# Side-chain swaps in a minibinder modelled against an Actinomycetota ferredoxin

The starting design was a 72-residue minibinder that laid four strands against the loops and helices of a ferredoxin from Actinomycetota. All structures were computed models of the complex, and all outcomes were predicted from them rather than measured.

Target sequence: MAYVIGSACVDIMDRSCVEECPVDCIYEGARKLYINPTECIDCGACEVACPEQAITVDRRAEPEHREDNKQFFEVVLPGRTEPLGTPGGASGVGAVDAESPLLSGASGASGVSS

Starting design: PHYLRRIYVVKFPSARRFRALRGYPVDVADRRGDRVSFVLYDEDDPRLVEEIVRIARRNGARVRVYDVLVDQ

Folding the sequences together gives this model.
């Protein structure tokens, strides 16, 4: 069980959640932030900190964003040779100049790549 | 029903500074390189939590407090 960053974060990326995460498990994509569901400890600080209210516990999250927060770490993103997996800290990784499959398709739920 | 749970996010700048809490019941959430981070929940022993926070701040840790809504 984890917290999930959803559609309200896309192209806003406030980052208040990053500062407050006790395990540094919130990673920066090009258009949205992503919570590593394996690293998250379910404390809820990020949800309170986000002014856009983009973050919720996974059982209340948008289904496609629940999946994309997971896939961001499980697929091989552009420019890499292996998945991010569980890096153990976002600050050591820095900004990831890529998106989950959901956002790279941009034309909605149909899964069409641009 | 739901309730508010108070949490303390504690981040030490170094493991050396964290040694000030030696012997205290802290579950370390993150220990990367020299940094130590953890969360305290004051539901069980608020006096102990207050003491831990006091020691942490005296030793250079950043402490942030959140009231988190918990659904039941």
């Amino acid at each position: 069980m984890a917290y999930v960053i959803g559609s309200a974060c896309v192209d806003i990326m406030d980052r208040s959640c990053v500062e407050e995460c006790p395990v540094d498990c919130i990673y920066e994509g090009a258009r949205k932030l992503y919570i590593n569901p394996t690293e998250c400890i379910d404390c809820g600080a990020c949800e309170v900190a986000c002014p856009e209210q983009a973050i919720t516990v996974d059982r209340r999250a948008e289904p496609e964003h629940r999946e994309d927060n997971k896939q961001f770490f499980e697929v091989v993103l552009p420019g890499r040779t292996e998945p991010l997996g569980t890096p153990g800290g976002a600050s050591g990784v820095g900004a990831v100049d890529a998106e989950s499959p959901l956002l790279s398709g941009a034309s909605g739920a149909s899964g069409v790549s641009s | 029903p739901h309730y508010l749970r108070r949490i303390y996010v504690v981040k030490f700048p170094s493991a050396r500074r964290f040694r000030a809490l030696r012997g205290y019941p802290v579950d370390v959430a993150d220990r990367r390189g020299d940094r130590v981070s953890f969360v305290l929940y004051d539901e069980d022993d608020p006096r102990l939590v207050e003491e831990i926070v006091r020691i942490a701040r005296r030793n250079g840790a950043r402490v942030r407090v959140y009231d988190v809504l918990v659904d039941q």

Binder residues I7, V9, V39 and V68 covered a largely nonpolar patch formed by target P22, I41, C43, G44 and A45. Binder D30 rested on target V23, while binder K11 and R32 hydrogen-bonded to the target backbone. On the binder's fourth strand, Y66 lay against target E20, A45 and V48, and R64 and D71 formed salt bridges with target E20 and R60, respectively. Below, residues belong to the binder unless assigned to the target.

## The central patch and its borders

R5Q+I7E+R32E was predicted to impair binding, and the starting design remained the parent sequence. R5 had only grazed the target, but I7 had covered target C43 and A45, and R32 had bonded to the backbone of target V23 and G88. The candidate could not be placed reliably. Glutamate plausibly suited neither role, being charged and unable to donate hydrogen bonds.

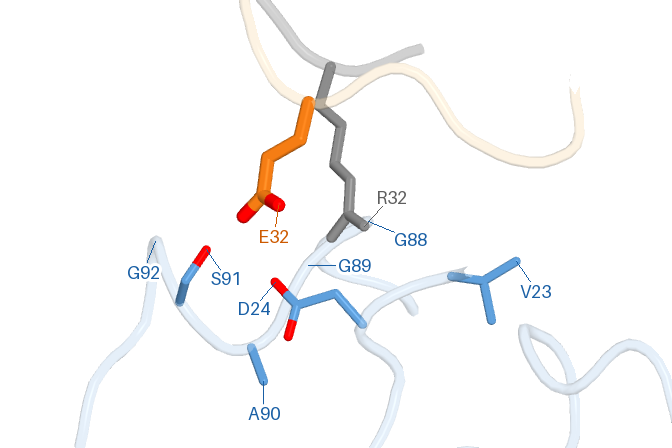
R32E laid onto the earlier pose, with the old side chain in gray, the new one in orange and target residues, including V23, G88 and G89, in blue. The close-ups each come from a single predicted structure, whose polar contacts are dashed; only those that persist from model to model count as bonds in the text.

V9I+V68R scored below the parent sequence and was discarded. The valines had sat against target P22 and G44, respectively, and no dependable binding geometry emerged without them. Larger side chains may have crowded these close contacts, although the swaps were not separated.

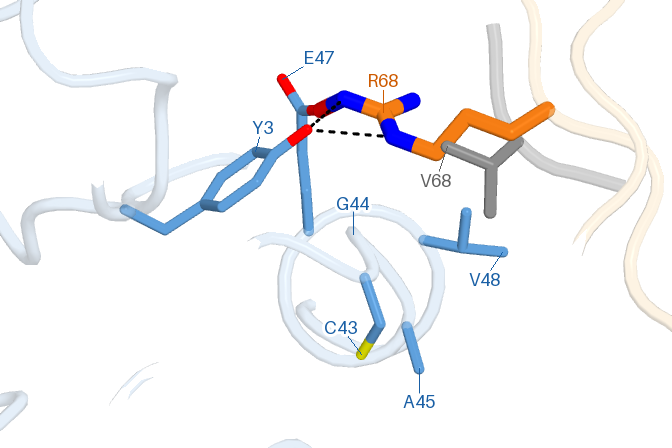
V68R beside target C43, G44, A45 and V48.

I7R alone was predicted to be damaging and was not kept. Isoleucine had contacted target C43 and A45, whereas arginine left the binder's placement uncertain. A long, charged side chain probably matched this nonpolar surface poorly.

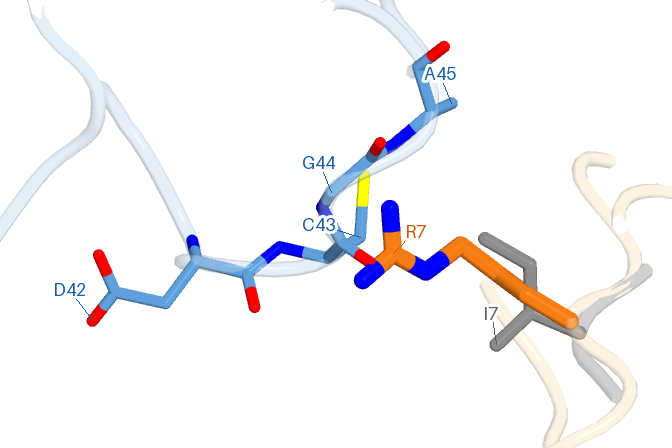
I7R laid onto the earlier pose, near target D42, C43, G44 and A45.

D67F was predicted to be tolerated, without an advantage, and the parent sequence stood. Like aspartate, phenylalanine at this fourth-strand position only skimmed target V48, so the ring apparently found little to cover. Elsewhere, R35 gained a hydrogen bond to target S91.

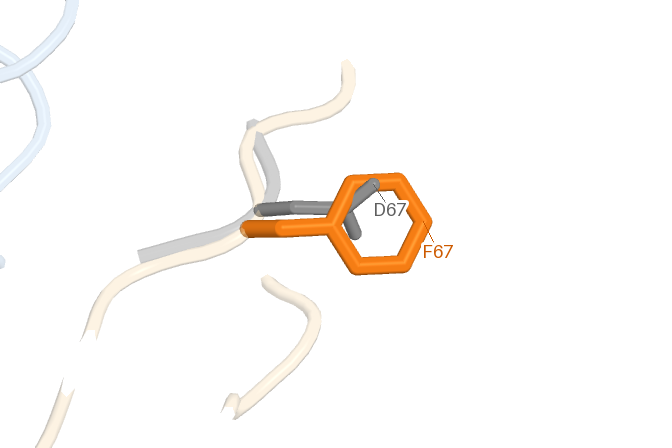
D67F, with no target residue close enough to be drawn.

D67E left predicted binding about the same and was not adopted. Contact with target V48 stayed marginal, again suggesting that position 67 mattered little. V39 lost contact with target I41 and D71 lost its salt bridge to target R60, at no evident cost.

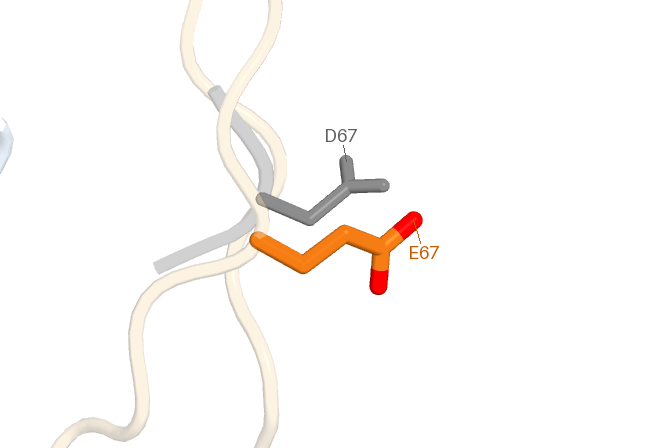
D67E, with no target residue within drawing distance.

R32N+V39A scored about level with the parent sequence, which was retained. N32 hydrogen-bonded to target S91 in place of arginine's backbone bonds to target V23 and G88. On the third strand, A39 still touched target P22 but no longer I41 or C43, and I7 also lost target C43. The new bond may have offset some losses, but the contacts did not clearly explain the tie.

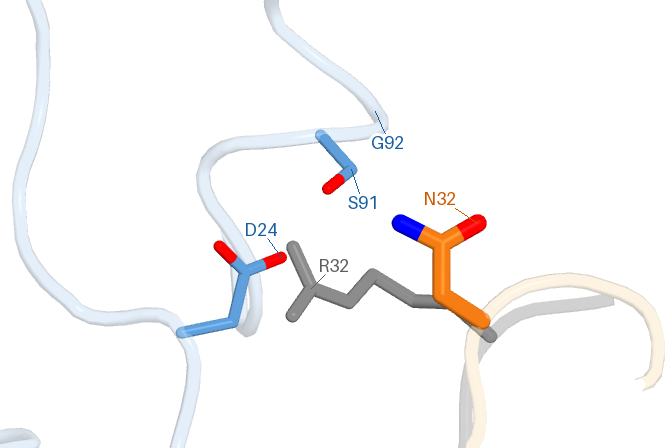
R32N near target D24, S91 and G92, with the old binder laid onto the new pose.

## The second and fourth strands

D30Y+D71E was predicted to improve binding and became the parent sequence. Y30 extended the second strand's contact from target V23 to D24. E71 kept the salt bridge to target R60, lay against that residue and added a backbone hydrogen bond with target R59. Elsewhere, S37 bonded to the backbone of target P22, and R32 ceased to pack against target G88. Either the broad ring or the longer acid could have supplied the gain.

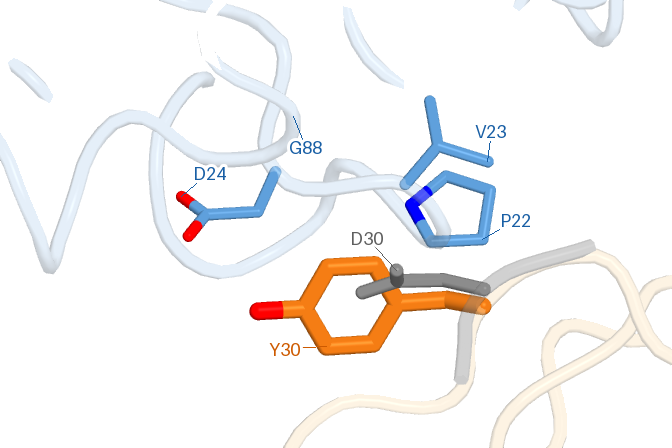
D30Y beside target P22, V23, D24 and G88.

Y66F was predicted to be advantageous and was carried forward. The ring stayed against target E20, A45 and V48, losing only the hydroxyl's hydrogen bond to target E20. That bond may not have repaid the cost of stripping water from a polar group in a partly nonpolar site.

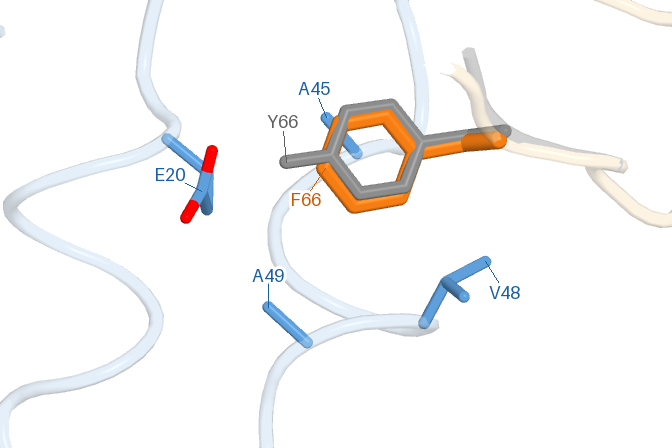
Y66F among target E20, A45, V48 and A49.

With Y30R+V68R+E71D, predicted binding was far weaker, and the candidate was dropped. No reliable arrangement of the complex was found. In the parent sequence's model, Y30 had covered target V23 and hydrogen-bonded to target D24, V68 had met target G44, and E71 had only brushed target R59 and R60. V68R had now appeared in two poorly placed candidates, which cast suspicion on it without isolating it.

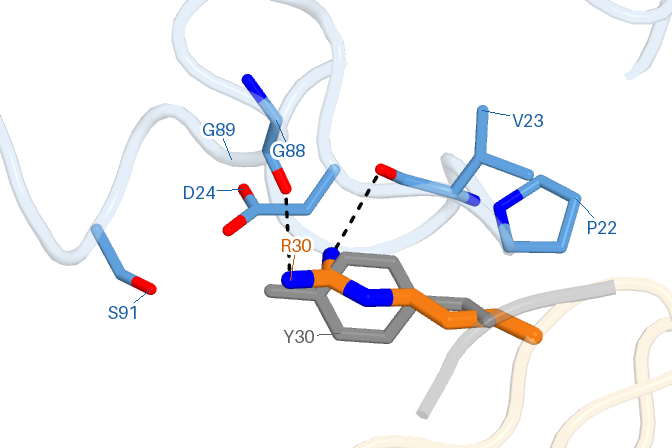
Y30R near target V23, D24, G88 and G89.

Y30F+D42E scored above the parent sequence and replaced it. F30 preserved the packing against target V23 and D24 without the hydrogen bond to the latter, and V39 gained contact with target C43. Binder position 42, in a loop, made no persistent contact before or after. The ring thus seemed more important than its hydroxyl, although D42E could have contributed indirectly.

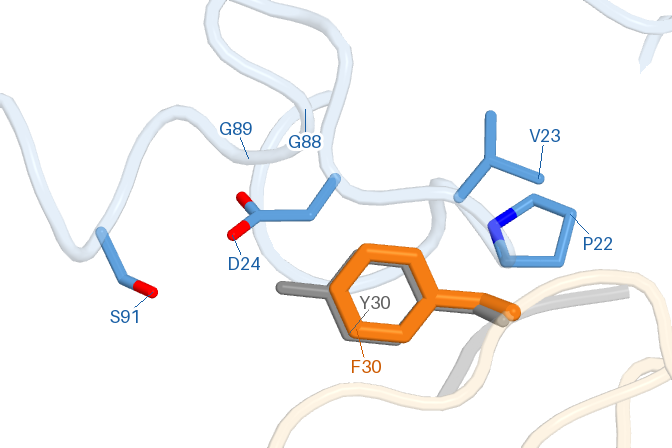
Y30F beside target P22, V23 and D24.

A15E+F30Y+V65A was predicted to bind better, and all three swaps were kept. Y30 retained the ring's contacts, recovered the hydrogen bond to target D24, touched target G89 and bonded to the backbone of target G88. Positions 15, in the first helix, and 65, on the fourth strand, stayed out of steady contact. Linking two target loops may have helped, but both directions of the tyrosine–phenylalanine exchange had now accompanied gains, so the hydroxyl could not be given the credit.

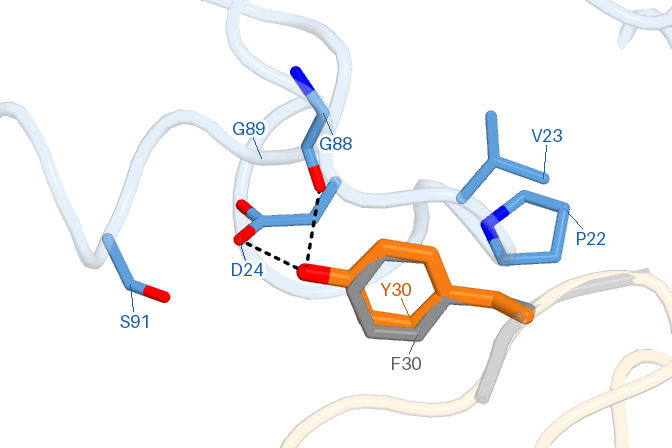
F30Y with target V23, D24, G88 and G89.

## The helix-facing contacts of the fourth strand

R62K+F66Y+E71D scored far below the parent sequence and was rejected. R62 had formed salt bridges with target E19 and E20, whereas K62 held no lasting contact. Y66 restored the hydrogen bond to target E20, and D71 kept the salt bridges to target R59 and R60 but lost the packing against them. Arginine's broad charged group may have spanned the two acids better than lysine could, though tyrosine at 66 was already disfavored on its own.

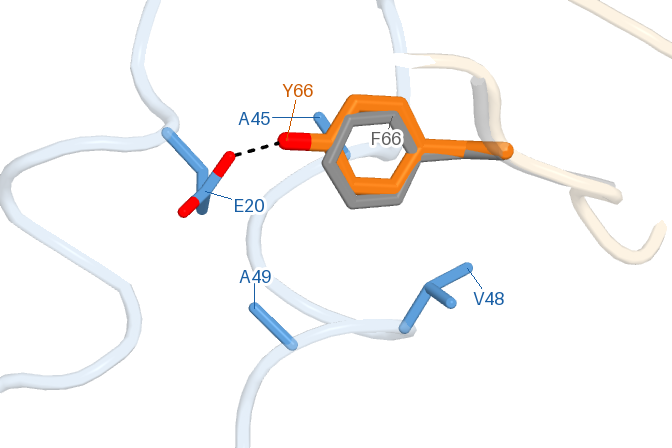
F66Y facing target E20, A45, V48 and A49.

F66W+E71Q was predicted to impair binding severely and was set aside. W66 kept the contacts with target E20, A45 and V48 and also reached target A49. Q71 still touched target R60, but a hydrogen bond to it replaced the salt bridges to both target R59 and R60. The lost charge, an oversized ring or both may have outweighed the added contact.

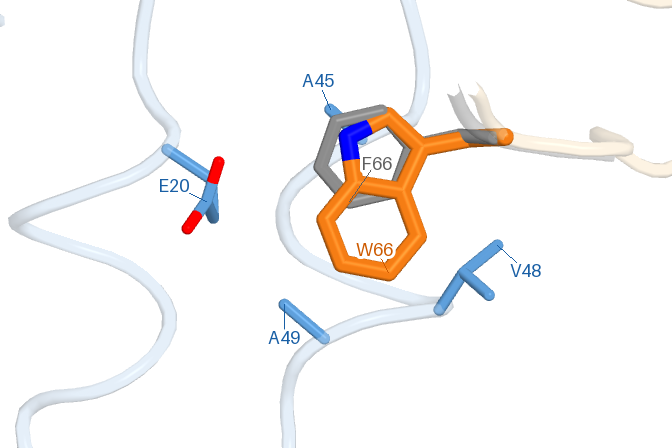
F66W among target E20, A45, V48 and A49.

## The target loops and neighboring surfaces

Predicted binding was much weaker for I7N+R32Q+V39I, and the parent sequence was unchanged. N7 exchanged packing against target C43 for a bond to its backbone, Q32 lost arginine's bond to target G88, and I39 gained target I41 but lost P22. S37 picked up packing against target P22, F66 shifted from target E20 toward C43 and G44, and V68 and E71 lost packing against target G44 and R59, respectively. Such scattered changes suggested that the whole sheet had settled less favorably.

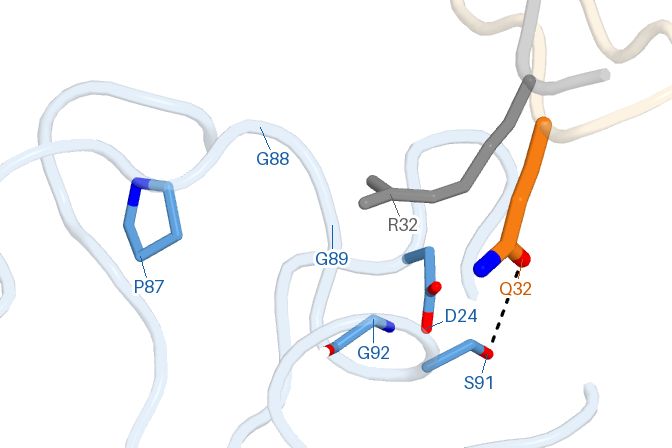
R32Q near target D24, G88, S91 and G92.

K11L alone was predicted to be highly damaging and was not retained. From the first strand, lysine had hydrogen-bonded to the backbone of target E19 and C21, whereas leucine made no stable contact. R62 also traded its salt bridge with target E19 for a backbone bond, and E71 lost packing against target R59. The lysine amino group probably anchored the binder to backbone carbonyls, which a hydrocarbon side chain cannot do.

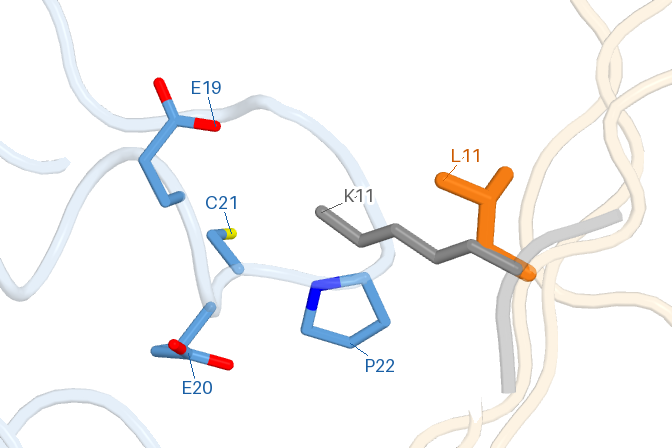
K11L beside target E19, E20, C21 and P22.

R16E+Y30F+F66Y was predicted to bind worse and was discarded. Helical position 16 had no steady contact in either form. F30 kept its packing but lost the hydrogen bonds to target D24 and G88, Y66 bonded to target E20, and E71 disengaged from target R59. The result agreed with the earlier preference for F66 and left the value of the hydroxyl at 30 unsettled.

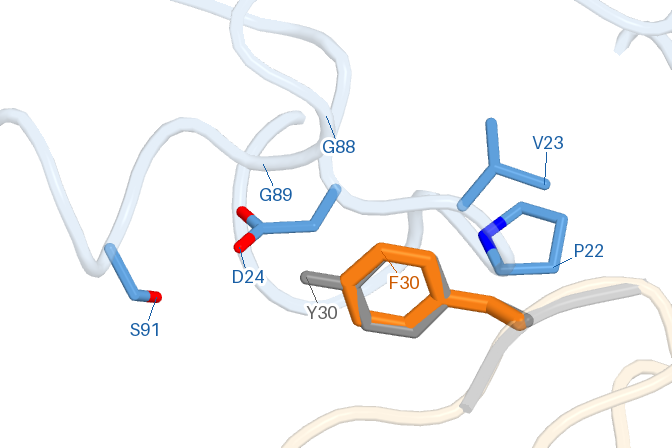
Y30F near target V23, D24, G88 and G89.

V39L+D67I scored below the parent sequence and was not adopted. L39 added target I41 to valine's contacts with target P22 and C43, I67 scarcely reached target V48, and R32 gained a bond to the backbone of target G89. These contacts did not explain the decline. Because position 67 had tolerated other swaps, leucine's bulk or lower strand propensity was a possible cause.

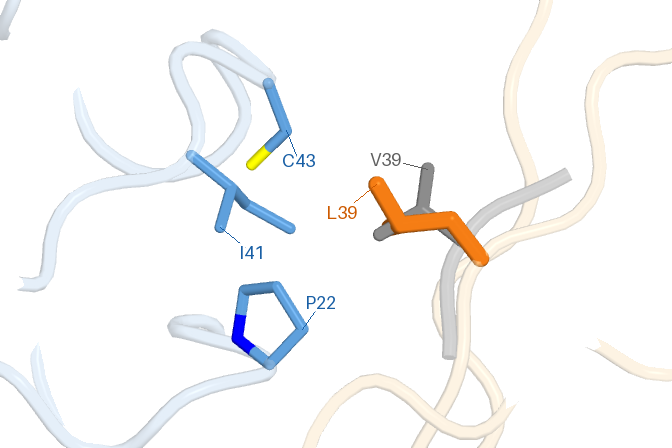
V39L against target P22, I41 and C43.

I7M+V9K was predicted to bind far worse and was dropped. I7 and V9 had rested on target C43 and P22, and the candidate gave no trustworthy placement. Burying lysine's charge against proline was a likely penalty, although the more flexible methionine may have added to it.

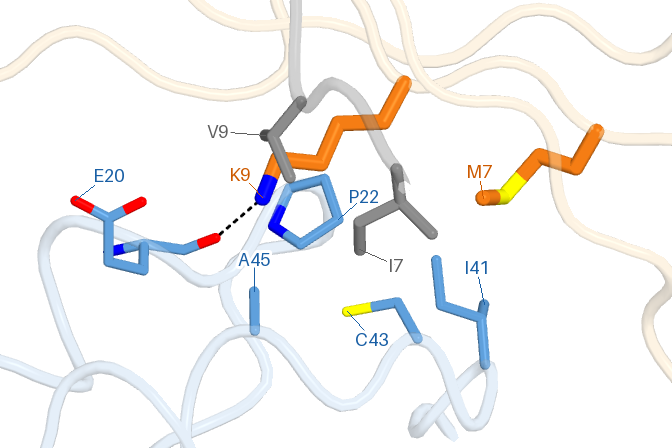
V9K and I7M near target E20, P22, C43 and A45.

## The interface as a whole

The best design was the parent sequence established by A15E+F30Y+V65A. It differed from the start by A15E+D30Y+D42E+V65A+Y66F+D71E, had a confidently modelled interface and was predicted to bind far better.

Final design: PHYLRRIYVVKFPSERRFRALRGYPVDVAYRRGDRVSFVLYEEDDPRLVEEIVRIARRNGARVRAFDVLVEQ

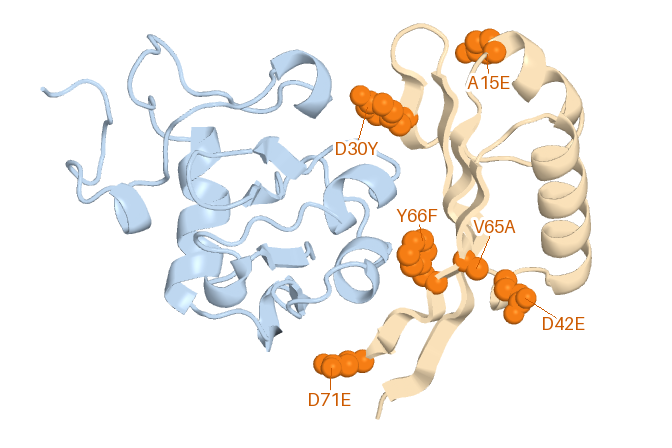
The whole final complex, with the target in pale blue, the binder in pale orange and side chains that differ from the start as orange spheres.

The predictions favored compact, branched nonpolar side chains at I7, V9, V39 and V68, covering target P22, C43 and G44. Candidates that introduced charge here fared worse, as did those that enlarged position 39, although only I7R was tested alone. Single swaps gave the clearest support for phenylalanine at 66, against target E20, A45 and V48, and for lysine at 11, donating hydrogen bonds to the backbone of target E19 and C21.

Around this center, evidence from combined swaps favored an aromatic ring at 30 over target V23 and D24, arginine at 62 toward target E19 and E20, and glutamate at 71 toward target R59 and R60. R32, S37 and R64 supplied further polar contacts, though R32 was replaced without loss in one candidate and the other two were never varied. Positions 15, 42, 65 and 67 contributed little directly.

Overall, the predictions argued against charging or crowding the central patch, removing the donor at 11, adding a hydroxyl at 66 or giving up the flanking salt bridges. An extra contact or hydrogen bond was not in itself a sign of stronger predicted binding.